# Nanobody swaps against an NADH:ubiquinone oxidoreductase subunit domain

The target is an NADH:ubiquinone oxidoreductase 30kDa subunit domain-containing protein from Desulfovibrionaceae.

Target sequence: MIENQIDVTLESLVGEVSKMKSDGQRMVTFSCTTIGDGQADIIYHFDKNEVLTNLRLTVDMDKPVPSISGVYFAALLIENEIQDQFDIKFDGLVLDFGRKLYLDDEVTIIPMCNNTKAMKPKK

Starting nanobody, numbered sequentially along the chain: QLQLVESGGGLVQAGGSLRLSCTASGSTVLMGWFRQGPGKEREFVASIITSNGRTYYVDSVKGRFTISRDNAKNTLYLQMNSLKSEDTAVYYCAAIYLEGGILSDHWGKGTRVTVSS

Predicted starting complex, target first:
């Protein structure tokens, strides 16, 4: 399995994701990990032909992140979960459930979260 | 791998109605409809959560379009009433799957809806 990583910014994220879509990349998932000092890493995971490509975004948690759900529909579920668990806002989210996403309790959308501070209880 | 098959598109006069359907294989988490008008970006129309039936609509279709799902047939429907020329688009069925902790979205080939004035 070949793995590539590309660092992106808030300004370049949607453009790079659009390139992934145009290239025929499959969105796998993305993860959110707090890294201290009010910052988080959001890593967007894509694959094509057994090649992984990761877009890494380091962001201040109080700044809105452009949503990619207009490019990859499945992203809306993960973005809503990140909003609920990390209090990070996504601008342009196709569907914002407003903390009312009612998936079955046994469904886990963010499988690679390793930070217990990031696992806030849902209300 | 997974395939979604839309049907029900066609030519209809403004004010008329159409019902789109989409049959999916496998267990979905969420299903929905998108559309792409001539020279426009693809836009969200409506969605439904498989487990609880909760629905969501873009504002421009609220009160005119109804999304529903038949669990036994694994079939998604979009009832489109009071159609306007602005609704002319290719309509795509989309589904979100969760397999082994991996989210994926799958799309149909689309069905054309043309609303004549």
């Amino acid at each position: 399995m070949i793995e590539n990583q590309i660092d992106v910014t808030l300004e370049s994220l949607v453009g790079e994701v659009s390139k992934m879509k145009s290239d025929g990349q499959r969105m796998v998932t993305f993860s959110c990990t707090t890294i201290g000092d009010g910052q988080a890493d959001i890593i967007y995971h894509f694959d094509k032909n057994e090649v992984l490509t990761n877009l890494r975004l380091t962001v201040d948690m109080d700044k809105p992140v452009p949503s990619i759900s207009g490019v990859y529909f499945a992203a809306l579920l993960i973005e809503n979960e990140i909003q609920d668990q990390f209090d990070i806002k996504f601008d342009g989210l196709v569907l914002d459930f407003g903390r009312k996403l009612y998936l079955d309790d046994e469904v886990t959308i963010i499988p690679m979260c390793n930070n217990t501070k990031a696992m806030k209880p849902k209300k | 791998q997974l395939q979604l098959v839309e049907s029900g598109g066609g030519l209809v006069q403004a004010g008329g109605s159409l019902r789109l359907s989409c049959t999916a294989s496998g267990s979905t988490v969420l299903m929905g409809w998108f559309r792409q008008g001539p020279g426009k970006e693809r836009e969200f129309v409506a969605s439904i959560i498989t487990s609880n039936g909760r629905t969501y609509y873009v504002d421009s279709v609220k009160g005119r379009f109804t999304i529903s799902r038949d669990n036994a047939k694994n079939t998604l429907y979009l009832q489109m009433n009071s159609l306007k020329s602005e609704d002319t688009a290719v309509y795509y069925c989309a589904a979100i799957y969760l397999e082994g902790g991996i989210l994926s979205d799958h799309w149909g080939k689309g069905t054309r809806v043309t609303v004549s004035s």

All structures and outcomes here are computed predictions, untested by experiment.

## 1. I102V, L103W and S104L

Change: I102V, L103W and S104L in the binder's third binding loop. Predicted hold on the target: tighter. V102 keeps isoleucine's contact with target V28 and adds R26, which L104 also meets. W103 retains leucine's packing against target L77 and I78, reaches I109 and forms a backbone hydrogen bond with V28. Broader nonpolar contact may help, though no swap can be credited alone. All three carry forward.

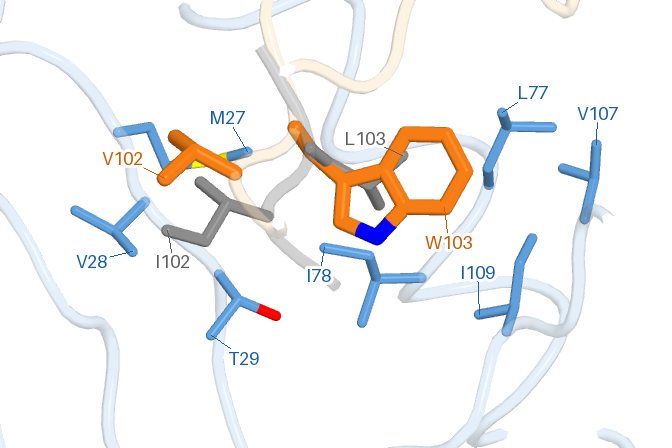
Binder L103W and I102V, old side chains gray and new orange, with target residues including V28, L77, I78 and I109 in blue. Only one of the repeated predictions is pictured each time, with dashes for its possible hydrogen bonds; the text follows the consensus of the predictions, so the two can differ.

## 2. I96E

Predicted binding by the I96E candidate trails that of the best design so far. Binder I96 sits against target F73, A74, L76 and L77, while the variant has no reliable pose. This nonpolar helical patch probably disfavors a buried charge.

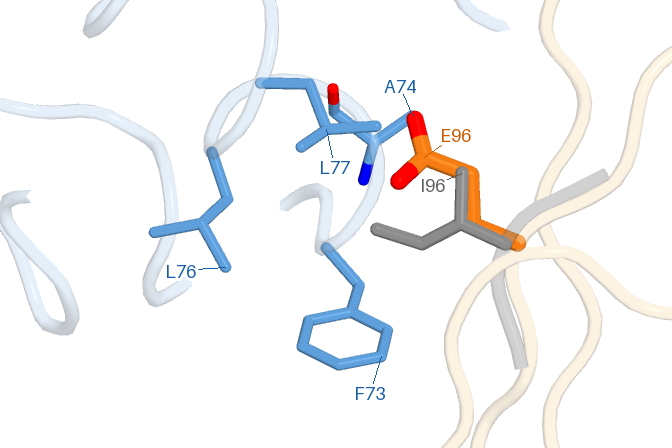
Binder I96E beside target F73, A74, L76 and L77.

## 3. I96G

Summary for I96G: a predicted setback. Glycine removes the side chain that meets the same patch, and the binder's placement is again uncertain. Being uncharged is apparently not enough, and the position seems to need nonpolar bulk. I96 stays.

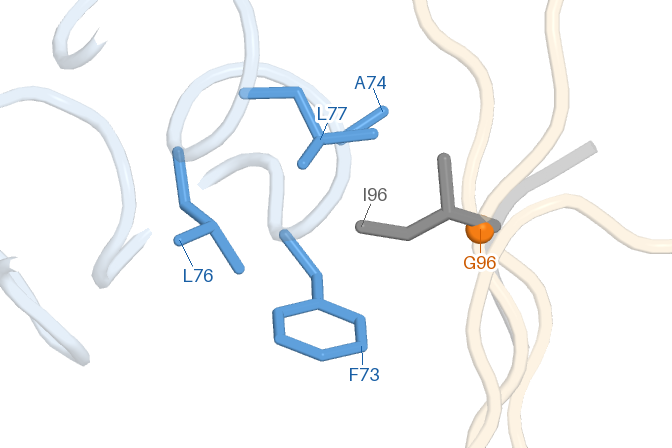
Binder I96G laid onto the earlier pose, with target F73, A74, L76 and L77.

## 4. W103K

Against the best design so far, W103K likely ties on predicted binding. The pose shifts: lysine keeps target L77 and finds I110, but loses I78, I109 and the backbone bond to V28. Salt bridges appear between binder R54 and target D104, and between binder D105 and target K21, perhaps compensating. W103 is kept.

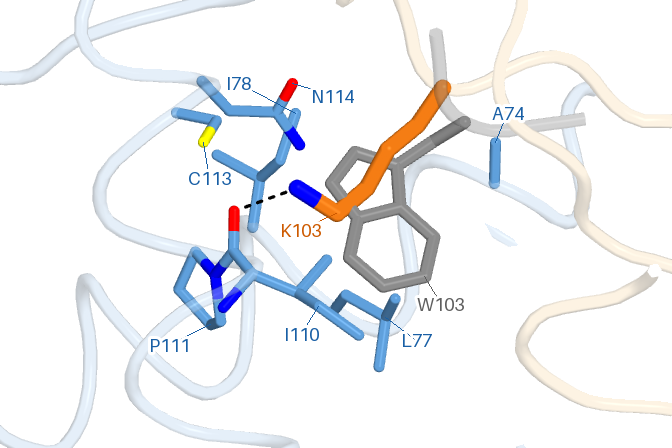
Binder W103K with target residues including L77, I78 and I110.

## 5. S47I

Change: S47I. Modelled hold on the target: neither tighter nor looser. Serine only grazes target L95, whereas isoleucine rests against both L95 and F97 in that loop. The added nonpolar contact brings no evident benefit, so S47 stays.

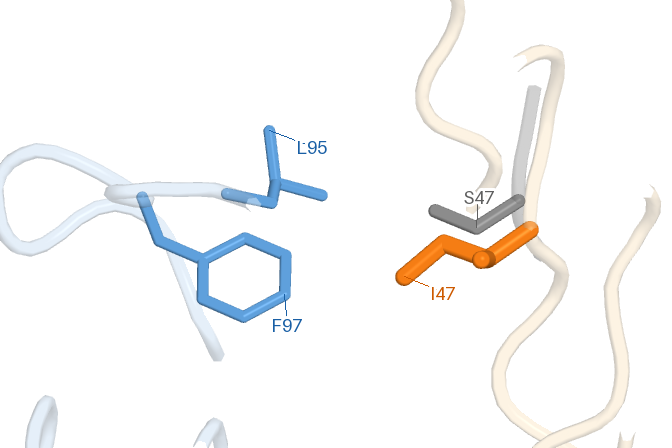
Binder S47I beside target L95 and F97.

## 6. D105M

Computed binding by D105M falls behind that of the best design so far. Binder D105 lies against target F73 and hydrogen bonds to the backbone of F73 and A74. The variant cannot be placed with confidence, possibly because long, nonpolar methionine is a poor match for polar backbone groups.

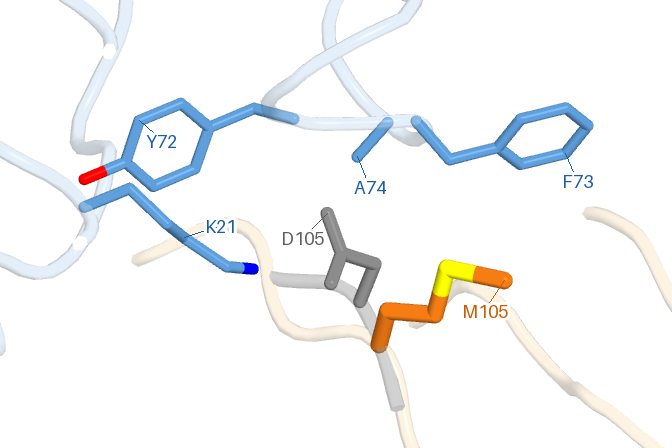
Binder D105M with target K21, Y72, F73 and A74.

## 7. D105R

Summary for D105R: a large predicted setback. No dependable pose emerges. Arginine is much longer than aspartate and reverses its charge, which may be awkward beside the backbone of target F73 and A74 and near the positive target K21.

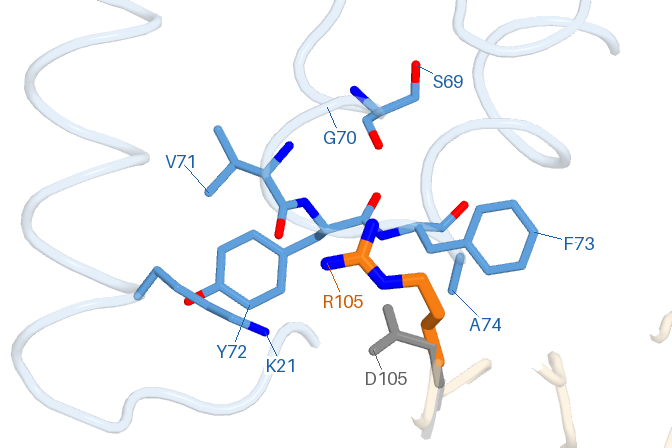
Binder D105R laid onto the earlier pose, with target residues including K21, F73 and A74.

## 8. L104F

Against the best design so far, L104F is expected to lose on binding. Binder L104 leans on target R26, and with phenylalanine the pose becomes uncertain. A rigid ring may fit this loop position less well, so leucine stays.

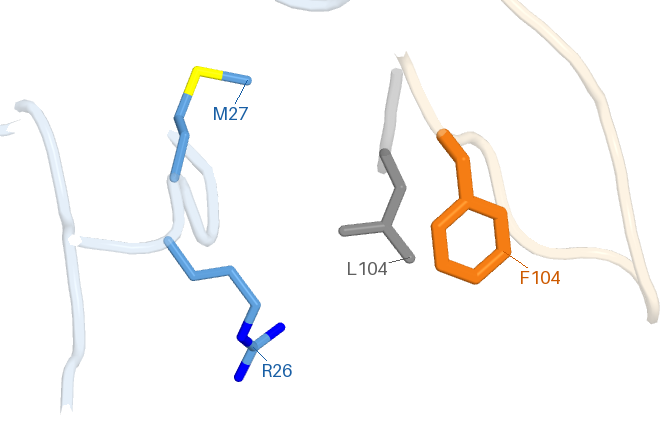
Binder L104F beside target R26 and M27.

## 9. D105W

Change: D105W. Predicted hold on the target: far looser. A bulky ring system replaces the small carboxylate that bonds to the target backbone at F73 and A74, and no trustworthy pose results. Crowding and lost polarity are both plausible causes. D105 remains.

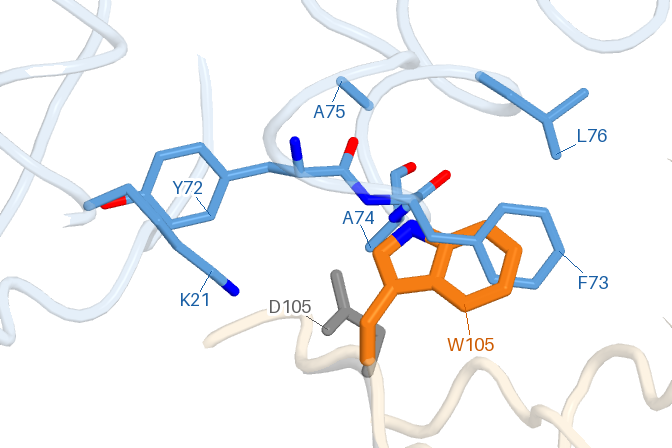
Binder D105W laid onto the earlier pose, with target residues including Y72, F73 and A74.

## 10. S51R, I96F and W103G

Predicted binding with S51R, I96F and W103G falls far below that of the best design so far. Beforehand, binder S51 only brushes target D104, I96 meets the helical patch, and W103 covers target L77, I78 and I109. The candidate has no reliable pose. Enlarging one packing side chain while removing another may spoil the fit, but the swaps' effects cannot be separated.

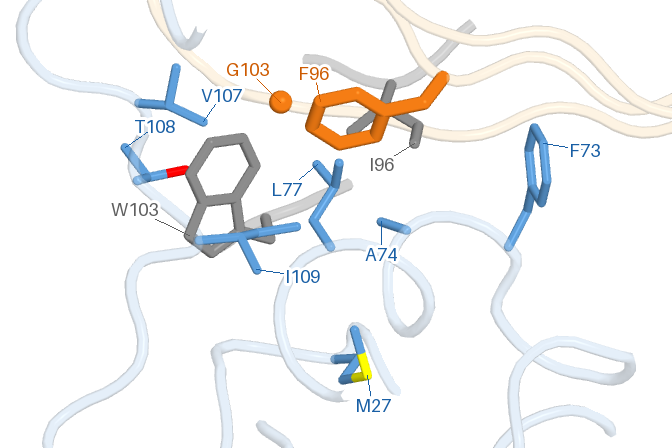
Binder I96F and W103G with target residues including F73, A74, L77 and I109.

## 11. T28V

Summary for T28V: a large predicted improvement. Binder position 28, in the first binding loop, makes no lasting target contact before or after. Elsewhere, binder I49 gains target L101, binder V102 gains target M27, and the backbone bond from binder W103 moves from target V28 to M27. Binder A94 leaves target F73, and binder D105 loses its bond to target A74.

Replacing a hydroxyl with a methyl may reseat the loops indirectly, though the contacts do not show how. T28V carries forward.

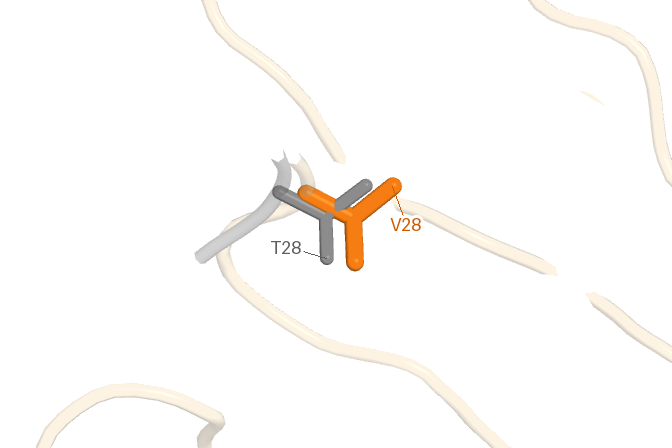
Binder T28V, with no target residue near enough to draw.

## 12. V102R, W103F and L104T

Against the best design so far, the candidate with V102R, W103F and L104T likely loses heavily on predicted binding. Before the swaps, binder V102 lies along target R26, M27 and V28, binder W103 spans target M27, L77 and I109, and binder L104 skims target A74. Afterwards the pose is uncertain. Disrupted packing along the target strand is plausible, with no single swap isolated as the cause.

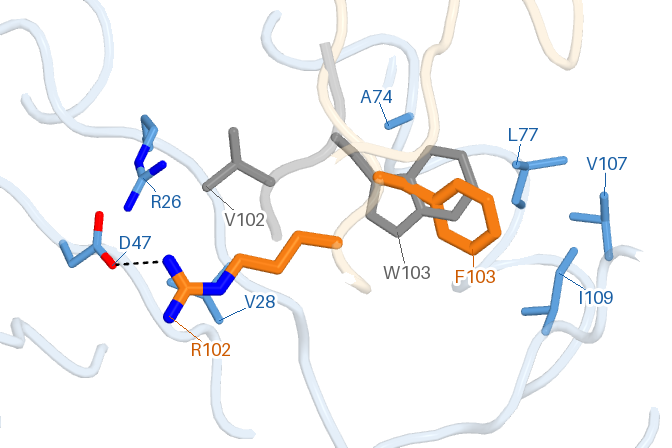
Binder W103F and V102R with target residues including R26, V28, L77 and I109.

## 13. V102I

Change: V102I, restoring the starting residue. Computed hold on the target: far looser. Isoleucine keeps target V28 but loses R26 and M27. Binder V29, I49 and W103 lose packing against target L77, L101 and M27, respectively. Binder L30 and A94 gain target F73, and binder D105 regains its bond to target A74. The extra carbon may keep the loop from seating closely on the strand. V102 stays.

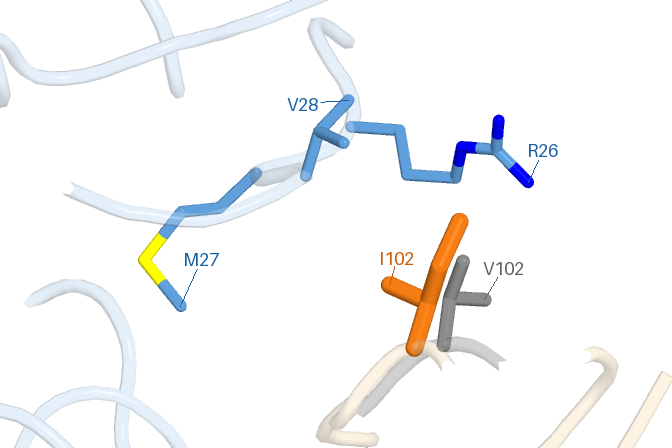
Binder V102I, the old binder laid onto the new pose, with target R26, M27 and V28.

## 14. A94L

Modelled binding by A94L resembles that of the best design so far. Leucine presses against target F73, which alanine hardly reaches, while binder D105 loses its hydrogen bond to that residue's backbone. Gain and loss may cancel, and A94 is kept.

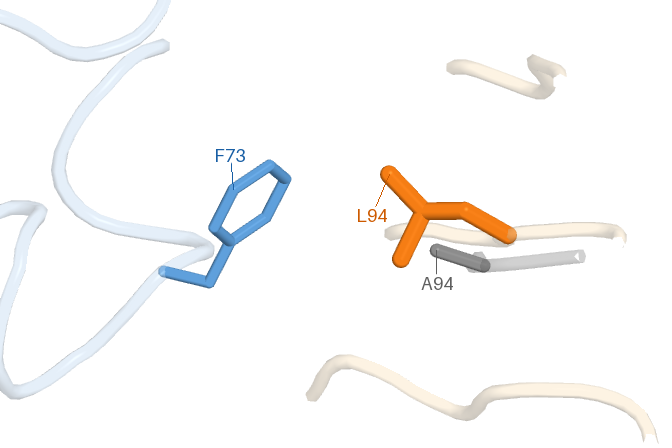
Binder A94L beside target F73.

## 15. L104T

Summary for L104T: a large predicted setback. Both side chains merely skim target A74, so direct contact does not explain it. However, binder V102 and W103 stop packing against target M27, and the backbone bond to M27 disappears, although binder D105 regains its bond to target A74. Leucine may support the loop shape that presents its neighbors, and it stays.

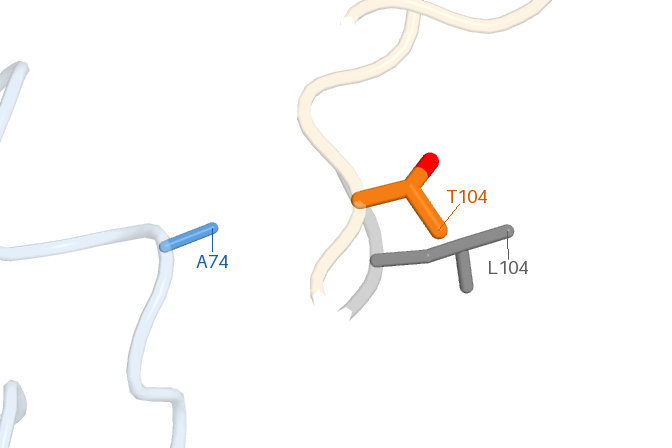
Binder L104T beside target A74.

## 16. D105V

Against the best design so far, D105V is expected to lose on binding by a wide margin. Valine touches target F73 and A74 but cannot make aspartate's hydrogen bond to the F73 backbone. Binder I49 also loses target L101, and binder W107 loses target F73. Since even a compact replacement fares poorly, polarity or charge probably matters here beyond size.

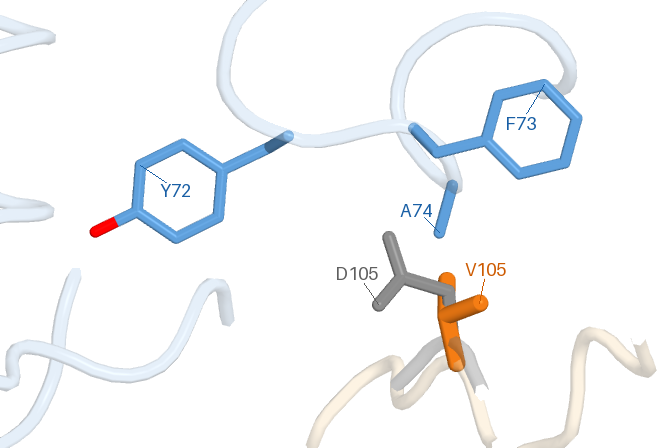
Binder D105V with target Y72, F73 and A74.

## 17. L30F

Change: L30F. Predicted hold on the target: tighter. Leucine meets only target F97, whereas phenylalanine also reaches F73, L77 and L95, bridging helix and loop. Binder S51 loses target D104, and binder N52 and D105 lose their bonds to the backbone of target Y102 and F73, respectively.

The broader nonpolar packing seems to outweigh these losses, which also suggests that aspartate's value at 105 is not just its hydrogen bond. L30F carries forward.

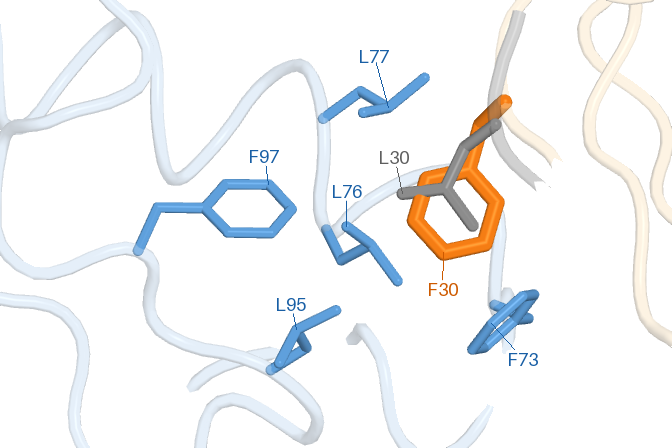
Binder L30F with target F73, L76, L77, L95 and F97.

## 18. V29L

Predicted binding by V29L is similar to that of the best design so far. Valine rests against target L77, while the longer leucine only grazes L77 and V107. Binder V102 loses target M27 and V28, and binder R54 gains target Y102. These contacts do not readily explain the tie. V29 stays.

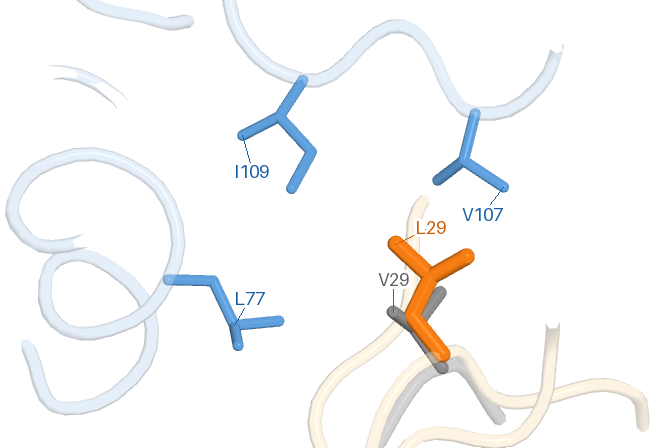
Binder V29L with target L77, V107 and I109.

## The final design and what the predictions favor

Candidate 17 is the best overall, carrying T28V, L30F, I102V, L103W and S104L. It is predicted to bind far better than the start, with a confidently modelled interface.

Final sequence: QLQLVESGGGLVQAGGSLRLSCTASGSVVFMGWFRQGPGKEREFVASIITSNGRTYYVDSVKGRFTISRDNAKNTLYLQMNSLKSEDTAVYYCAAIYLEGGVWLDHWGKGTRVTVSS

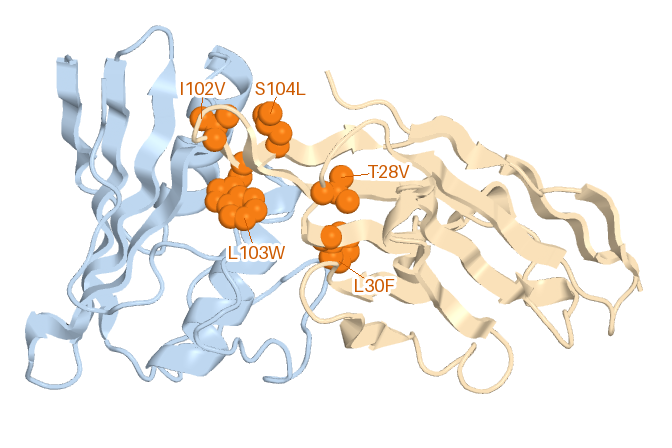
The final complex, target pale blue and binder pale orange, with side chains that differ from the start as orange spheres.

The predictions favor nonpolar coverage of the target helix around F73 and L77 and the loop at L95 and F97. On the binder, aromatic F30 and aliphatic I96 supply it, supported by V29, F34, F44, Y56 and W107. Along the target strand from R26 to V28, they favor compact valine at binder 102 beside W103, which links strand and helix, although lysine at 103 ties in a shifted pose. Binder V28 and L104 are both favored over threonine despite little direct contact, and aspartate beats every replacement tried at binder 105.

The predictions disfavor glutamate or glycine at binder 96, isoleucine at 102, phenylalanine at 104, and nonpolar or positive side chains at 105. Extra nonpolar bulk at binder 29, 47 or 94 brings no predicted gain.